The target is ABC-three component system middle component 8, from Clostridium.

Target sequence: MIRPHKYLDIDSCVLRIASLILKEMIDSKIISYAELYNKIYKIVGQNIEYTFLPSLNFIYLLGKIEYHEENDMLELLL

Starting minibinder sequence: NKMSEETLMRYVDIAPRMLGLLARILRPYLSAKEVIKIIEESEEKALERLNEIIEENGLEDYREEVNARIEFGAEIRIAAVEEEEEEEEEEEEQ

Folding the sequences together gives this model.
């Protein structure tokens, strides 16, 4: 059976996850990659394997997130 | 492997929408002026990073269109924040 909304714009999914990342990081200015992933996963309730990193990349593009390799932490930059 | 022009233009398509998203999420916490400054900073960084991608991948033919889309996208979002601020001021004066 074809589900009519199954083919929703993938860009809208990325934007949704980016908004959730930003909202979470306003509260937790610094958070580990794994902890953020798990929090967003719990909110979305389904697999975000193919959308989470692209969503982060867009926030990176805008210069509003930094990754700290030394402790695997993400930092919101406002 | 090198990034294709299709992938580049997808970033260019989505980046202005991300500026709008950023503004919407931050506006409850920041003044309109502060949000506009953040949009301007984000535009500058996006242009910097997209032009680096263009150079690294030999996509120079797309540079003018990319810059124009990002600049216009930021301009539209700044105007929207300014318009929202004006409406808020009018409501407060009543």
């Amino acid at each position: 059976m074809i589900r009519p909304h199954k083919y929703l714009d993938i860009d809208s999914c990325v934007l949704r996850i980016a908004s959730l990342i930003l909202k979470e990081m306003i509260d937790s200015k610094i958070i580990s990659y794994a902890e953020l992933y798990n929090k967003i996963y719990k909110i979305v309730g389904q697999n975000i394997e193919y959308t989470f990193l692209p969503s982060l990349n867009f926030i990176y593009l805008l210069g509003k997130i930094e990754y700290h390799e030394e402790n695997d932490m993400l930092e919101l930059l406002l | 492997n090198k990034m294709s022009e299709e992938t580049l233009m997808r970033y260019v398509d989505i980046a202005p929408r991300m500026l709008g998203l950023l503004a919407r999420i931050l506006r409850p916490y920041l003044s309109a002026k502060e949000v506009i400054k953040i949009i301007e900073e984000s535009e500058e960084k996006a242009l910097e990073r997209l032009n680096e991608i263009i150079e690294e991948n030999g996509l120079e033919d797309y540079r003018e269109e990319v810059n124009a889309r990002i600049e216009f996208g930021a301009e539209i979002r700044i105007a929207a924040v300014e318009e929202e601020e004006e409406e808020e001021e009018e409501e407060e004066e009543q």

All structures and binding outcomes here are computed, not measured.

Could L26N weaken the interaction with the target? In the starting design, our first parent sequence, the binder's Leu26 sits on helix 1 against the target's Ile26 and Leu78. Yes, the edit is predicted to weaken binding greatly. The design has no reliable bound structure, but a likely reason is that polar asparagine is a poor partner for these greasy side chains.

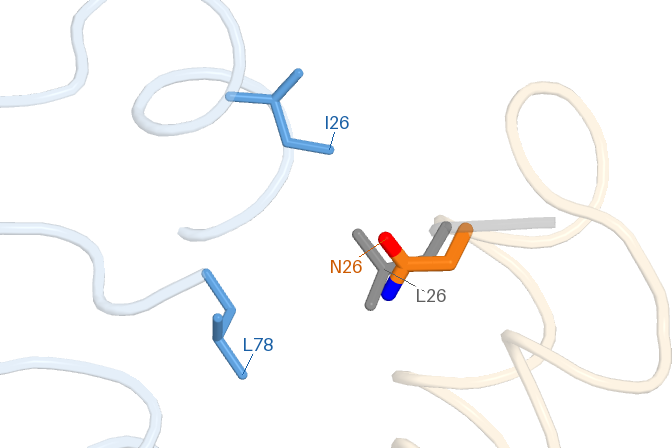
L26N beside the target's Ile26 and Leu78, with the old side chain in gray, the new one in orange and target residues in blue. Each close-up shows one of several predicted models, with close polar atoms joined by dashes; the discussion ignores those that don't recur across predictions.

Does A15N strengthen the binder's hold? Ala15, on its first helix, only grazes the target's Phe58 and Leu61. No, predicted binding gets weaker. Asn15 brushes the target's Leu62 instead, and nearby packing shifts, with some contacts gained and the binder's Leu21 leaving the target's Ala18. A polar amide probably sits badly on this hydrophobic surface.

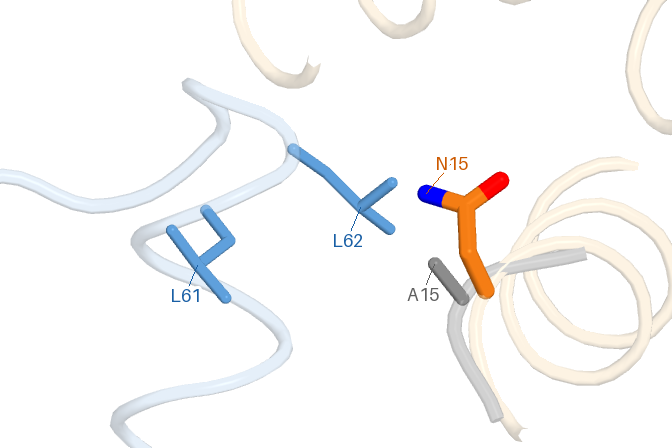
A15N with the target's Leu61 and Leu62.

Is binding preserved, improved or reduced by L19F, which replaces a helix 1 leucine resting on the target's Leu62? It is predicted to be reduced. Phe19 still meets that leucine, and the binder's Tyr11 and Met18 gain contacts, while its Leu21 loses the target's Leu15. The ring may nudge the helix out of place, though the contacts give no clear explanation.

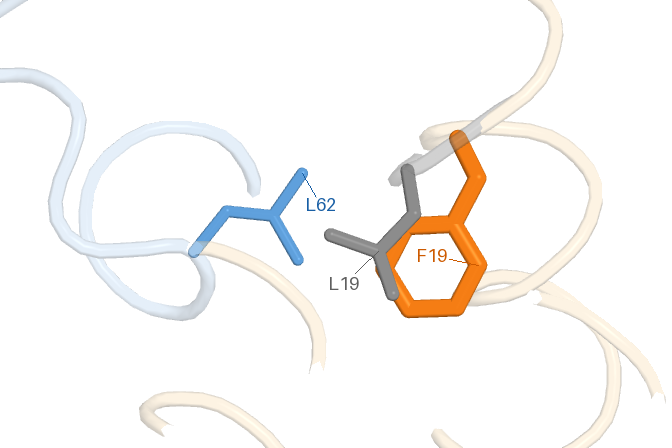
L19F with the target's Leu62.

The binder's Arg10, early in helix 1, forms a salt bridge with the target's Asp11. Up, down or flat: where does binding go after R10A? Down, in the prediction. Ala10 makes only a glancing contact with the target's Tyr7. Both charge and reach are gone, and alanine may simply be too small to contribute from here.

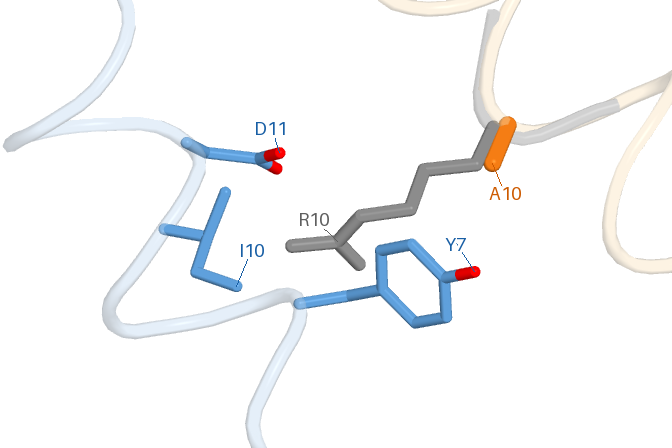
R10A with the target's Tyr7, Ile10 and Asp11.

Consider L26G+S42F. The binder's Leu26 lies against the target's Ile26 and Leu78, and its Ser42, on helix 2, against the target's Leu62. Does the pair raise, lower or preserve binding? It lowers predicted binding sharply, and no dependable complex emerges. Glycine removes a hydrophobic side chain and phenylalanine may crowd a tight spot, but this design cannot separate their effects.

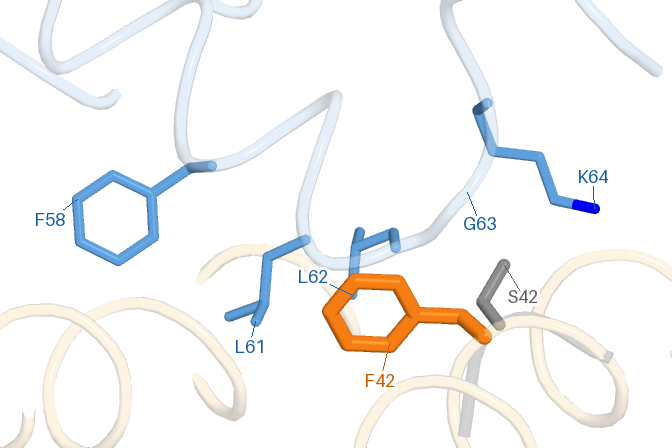
S42F, with the variant laid onto the earlier design's pose, beside the target's Phe58, Leu61, Leu62, Gly63 and Lys64.

Is A46G worth synthesizing if the goal is tighter binding? The binder's Ala46, on helix 2, lightly touches the target's Leu61 and Leu62. No, it is expected to bind far worse. Gly46 keeps only the faint contact with the target's Leu61. So small a contact change hardly explains the drop; glycine's flexibility may destabilize the helix.

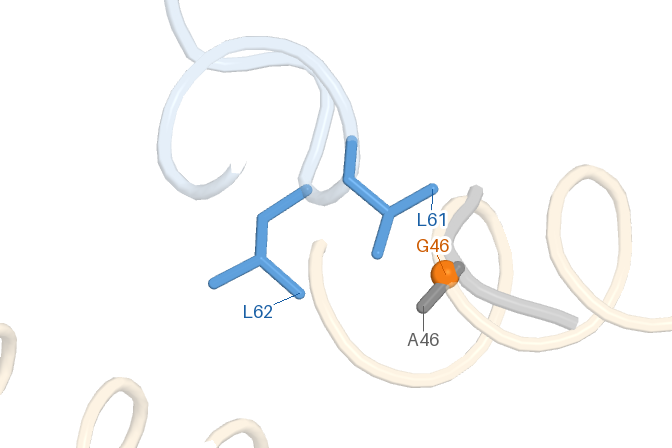
A46G with the target's Leu61 and Leu62.

Could R49E weaken the interaction? On helix 2, the binder's Arg49 hydrogen bonds to the backbone of the target's Tyr60 and lies along both that residue and Leu61. Yes, predicted binding falls steeply. Glu49 retains only the target's Leu61, and farther off, the binder's Arg10 loses its salt bridge and its Leu21 loses the target's Ala18. Glutamate cannot donate a hydrogen bond to a backbone carbonyl, which probably accounts for part of the loss.

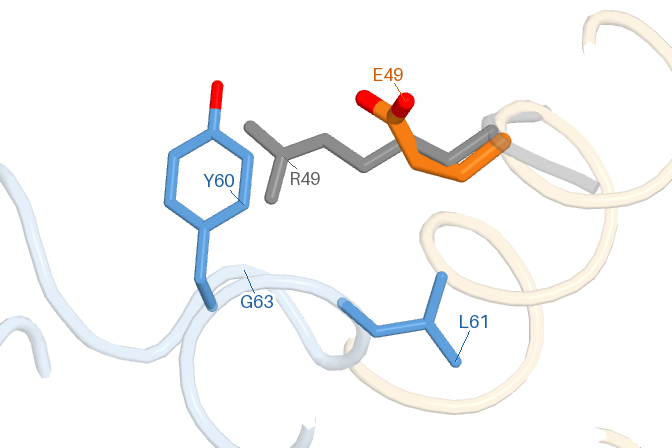
R49E with the target's Tyr60, Leu61 and Gly63.

Does S42W tighten the binder's grip? It replaces the small helix 2 serine that rests on the target's Leu62. No, modelled binding becomes much weaker, with no trustworthy placement on the target. Since this edit stands alone, it suggests that position 42 has too little room for a large aromatic ring.

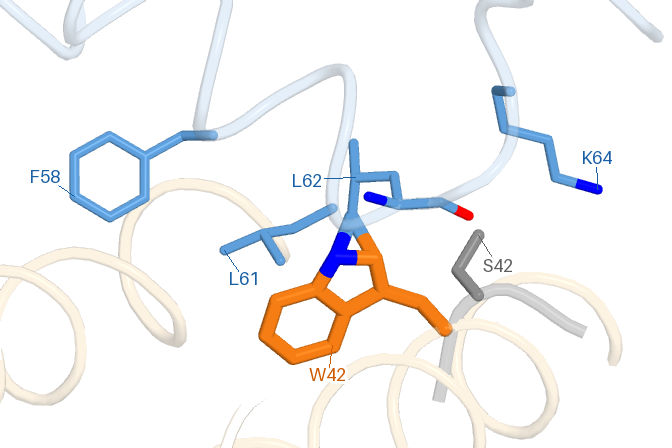
S42W with the target's Phe58, Leu61, Leu62 and Lys64.

The binder's Leu22, on helix 1, meets a target leucine that is also numbered 22. Is binding preserved, improved or reduced following L22H? Greatly reduced, according to the prediction, which leaves the bound arrangement uncertain. Histidine's flat, polar ring is probably a poor substitute in a contact between two aliphatic side chains.

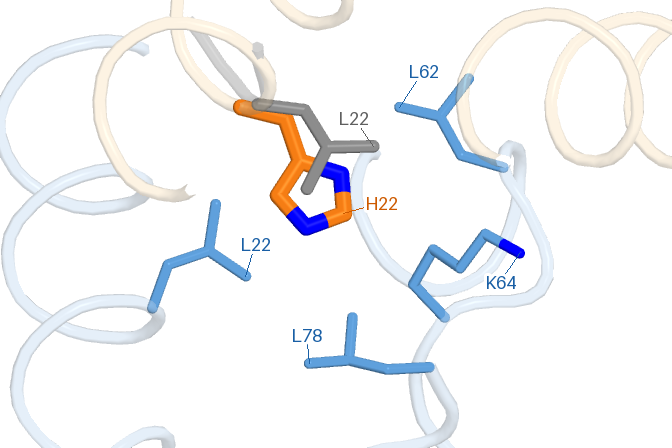
L22H, with the variant laid onto the earlier design's pose, beside the target's Leu22, Leu62, Lys64 and Leu78.

Up, down or flat after R49K? This edit keeps the positive charge of the binder arginine that contacts the target's Tyr60 and Leu61. Predicted binding goes down. Lys49 still lies against both, but the backbone hydrogen bond disappears, as does the contact between the binder's Leu21 and the target's Ala18. Charge alone seems insufficient, and arginine's reach and hydrogen-bonding geometry probably matter.

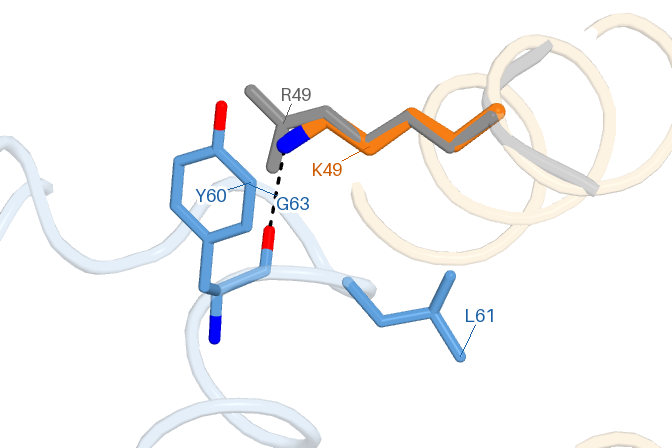
R49K with the target's Tyr60, Leu61 and Gly63.

Consider I14N, at a helix 1 isoleucine that touches the target's Asp11 and Phe58. Does it raise, lower or preserve binding? It lowers computed binding. Asn14 keeps both partners, hydrogen bonds to the aspartate and reaches the target's Leu15, while neighboring packing shifts. The new bond may not repay the cost of stripping water from an amide and losing hydrophobic cover over the target's Phe58.

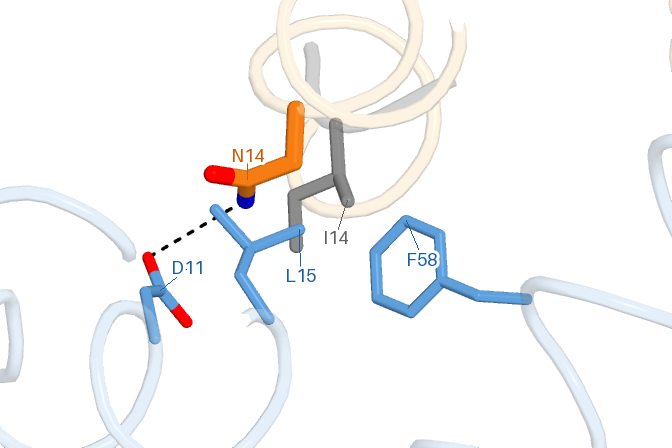
I14N with the target's Asp11, Leu15 and Phe58.

Is L21F+Y29H worth making for tighter binding? On helix 1, the binder's Leu21 contacts the target's Leu15, Ala18 and Ser19, and its Tyr29 leans on the target's Ile26. No, the design is predicted to bind worse. Phe21 keeps only the target's Ser19, and His29 scarcely reaches the isoleucine. Packing thins at both sites, so either edit could be responsible.

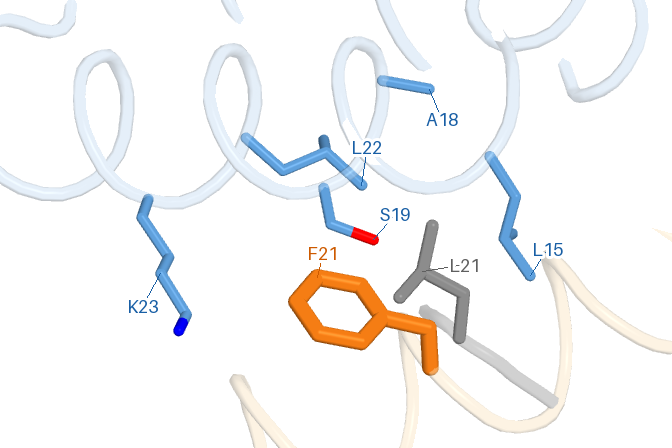
L21F with the target's Leu15, Ala18, Ser19, Leu22 and Lys23.

Could L21V weaken the interaction, given that it shortens the same binder leucine over the target's Leu15, Ala18 and Ser19? Unlikely; it is predicted to strengthen it. Val21 gives up the alanine but keeps the other partners, and the binder's Met18 now reaches the target's Leu62. A compact hydrophobic residue may let the helix settle more comfortably. L21V joins the parent sequence.

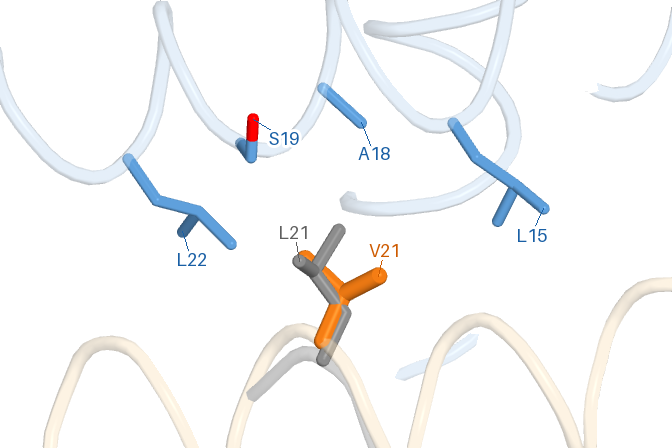
L21V with the target's Leu15, Ala18, Ser19 and Leu22.

Does I25V strengthen the hold of this new parent sequence? The binder's Ile25, one turn along helix 1, touches the target's Ser19, Leu22 and Lys23. Yes, modelled binding strengthens. Val25 keeps the same partners, and the binder's Ser42 gains a hydrogen bond to the backbone of the target's Leu62. Trimming one helix may help the other seat itself. I25V is carried forward with L21V.

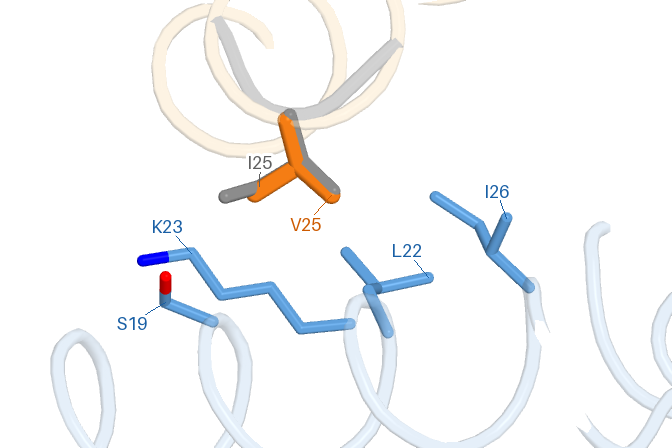
I25V with the target's Ser19, Leu22, Lys23 and Ile26.

Is binding preserved, improved or reduced by K37R, at a helix 2 lysine with no lasting target contact? It is predicted to be preserved. Arg37 just skims the target's Leu78, and exchanging positive residues at the rim probably changes little. The parent sequence keeps Lys37.

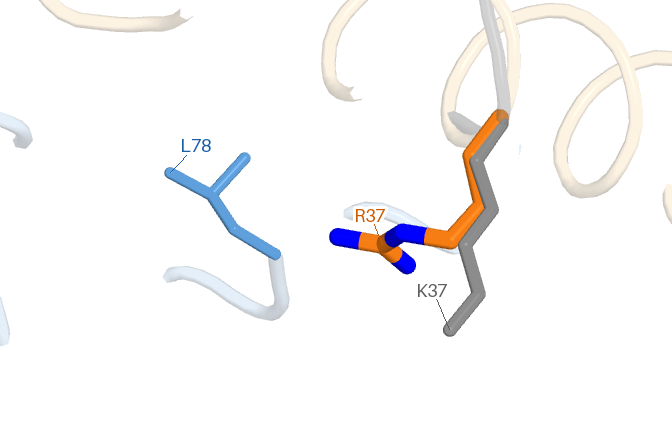
K37R with the target's Leu78.

The binder's Tyr29 rests on the target's Ile26, and its Arg49 holds the target's Tyr60 and Leu61. Is binding up, down or flat after Y29F+R49Y? The prediction is down. Phe29 keeps its partner, but Tyr49 touches only the target's Leu61, which the binder's Leu50 no longer reaches. The lost backbone hydrogen bond is a plausible cause, as in the other Arg49 edits, although Y29F is not tested alone.

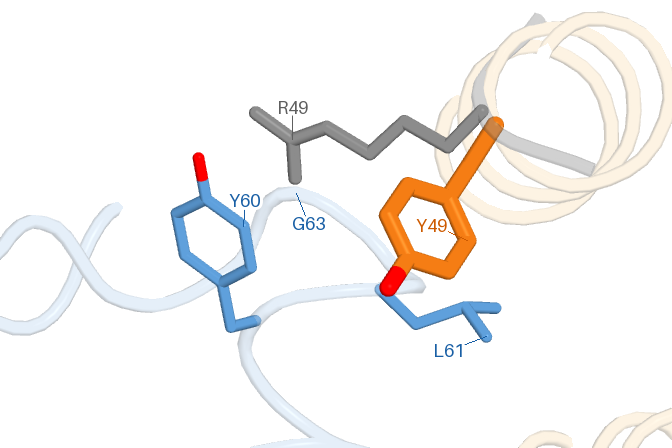
R49Y with the target's Tyr60, Leu61 and Gly63.

Consider R10K, at the binder arginine paired with the target's Asp11. Does it raise, lower or preserve binding? It roughly preserves predicted binding, even though Lys10 loses the salt bridge and only grazes the target's Phe58. Set beside R10A, this suggests that a sizeable side chain matters more here than the salt bridge itself. The parent sequence is unchanged.

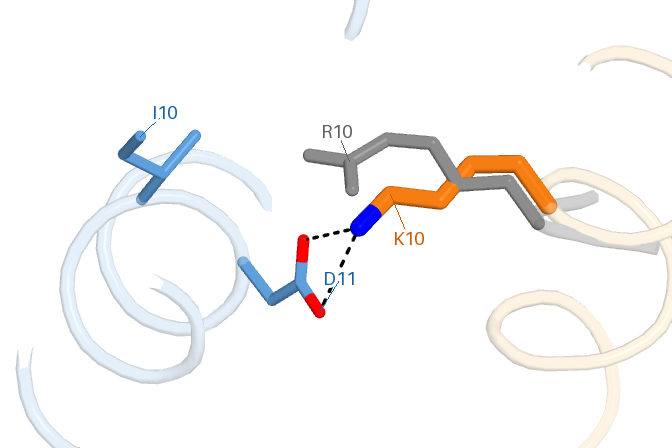
R10K with the target's Ile10 and Asp11.

Is Y29H+I38V worth synthesizing for a tighter binder? The binder's Tyr29 contacts the target's Ile26, while its Ile38, on helix 2, brushes the target's Lys64 and Leu78. Probably not; computed binding looks unchanged. His29 stays against the isoleucine and Val38 settles against the lysine. Both positions seem to allow some variation, unless the effects cancel. Neither edit is kept.

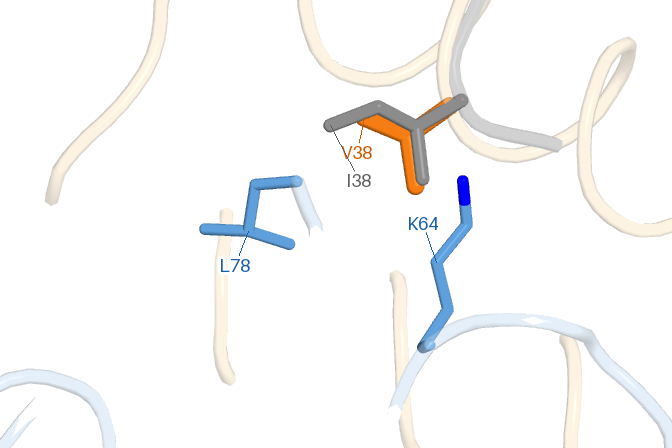
I38V with the target's Lys64 and Leu78.

Could R10W+Y11I weaken the interaction? It replaces the binder's Arg10, salt-bridged to the target's Asp11, and its helix 1 neighbor Tyr11, which lies on the target's Phe58. Unlikely; binding is expected to strengthen. Trp10 hydrogen bonds to the aspartate, both new residues rest on the phenylalanine, and the binder's Arg17 gains a salt bridge to the target's Asp11. Tryptophan may suit this spot by combining a hydrogen bond donor with a broad hydrophobic face, but neither edit can be credited alone. Both are kept.

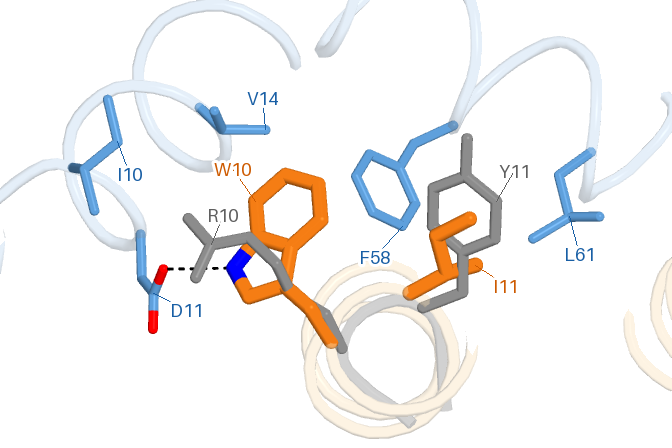
R10W+Y11I with the target's Ile10, Asp11, Val14, Phe58 and Leu61.

The best design overall carries R10W+Y11I+L21V+I25V. It is predicted to bind far better than the starting design, with a confidently modelled interface.

Final sequence: NKMSEETLMWIVDIAPRMLGVLARVLRPYLSAKEVIKIIEESEEKALERLNEIIEENGLEDYREEVNARIEFGAEIRIAAVEEEEEEEEEEEEQ

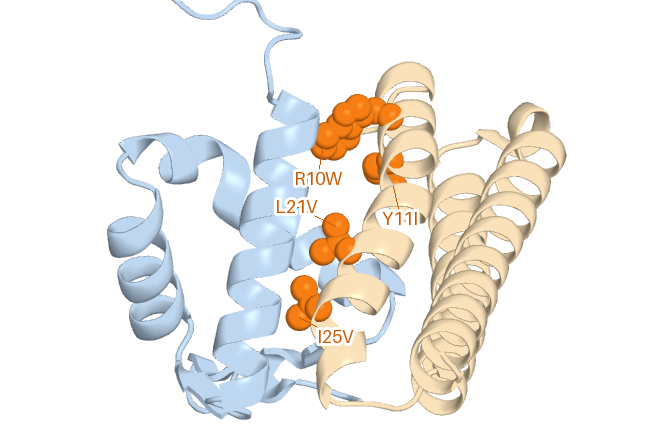
The whole final complex, with the target in pale blue, the binder in pale orange and side chains that differ from the start as orange spheres.

For this target, the predictions favor a hydrophobic stripe along the binder's first helix. Its Ile14, Met18 and Leu19 cover the target's patch around Leu15, Phe58 and Leu62, while its Leu22 and Leu26 meet the target's Leu22, Ile26 and Leu78. Compact valines are favored at binder positions 21 and 25. Near the start of that helix, Trp10 and Ile11 are favored as a pair, with the binder's Trp10 and Arg17 supplying polar partners for the target's Asp11.

On the binder's second helix, the predictions favor a small serine at 42, alanine over glycine at 46, and arginine at 49. The serine and arginine hydrogen bond to the target's backbone at Leu62 and Tyr60, respectively. The binder's Glu41 also pairs with the target's Lys64, though no edit tests it.

The binder edits to avoid, by these predictions, are polar residues at 14, 15, 22 and 26, alanine at 10, large rings at 19, 42 and possibly 21, and replacements for Arg49, even one that keeps its charge.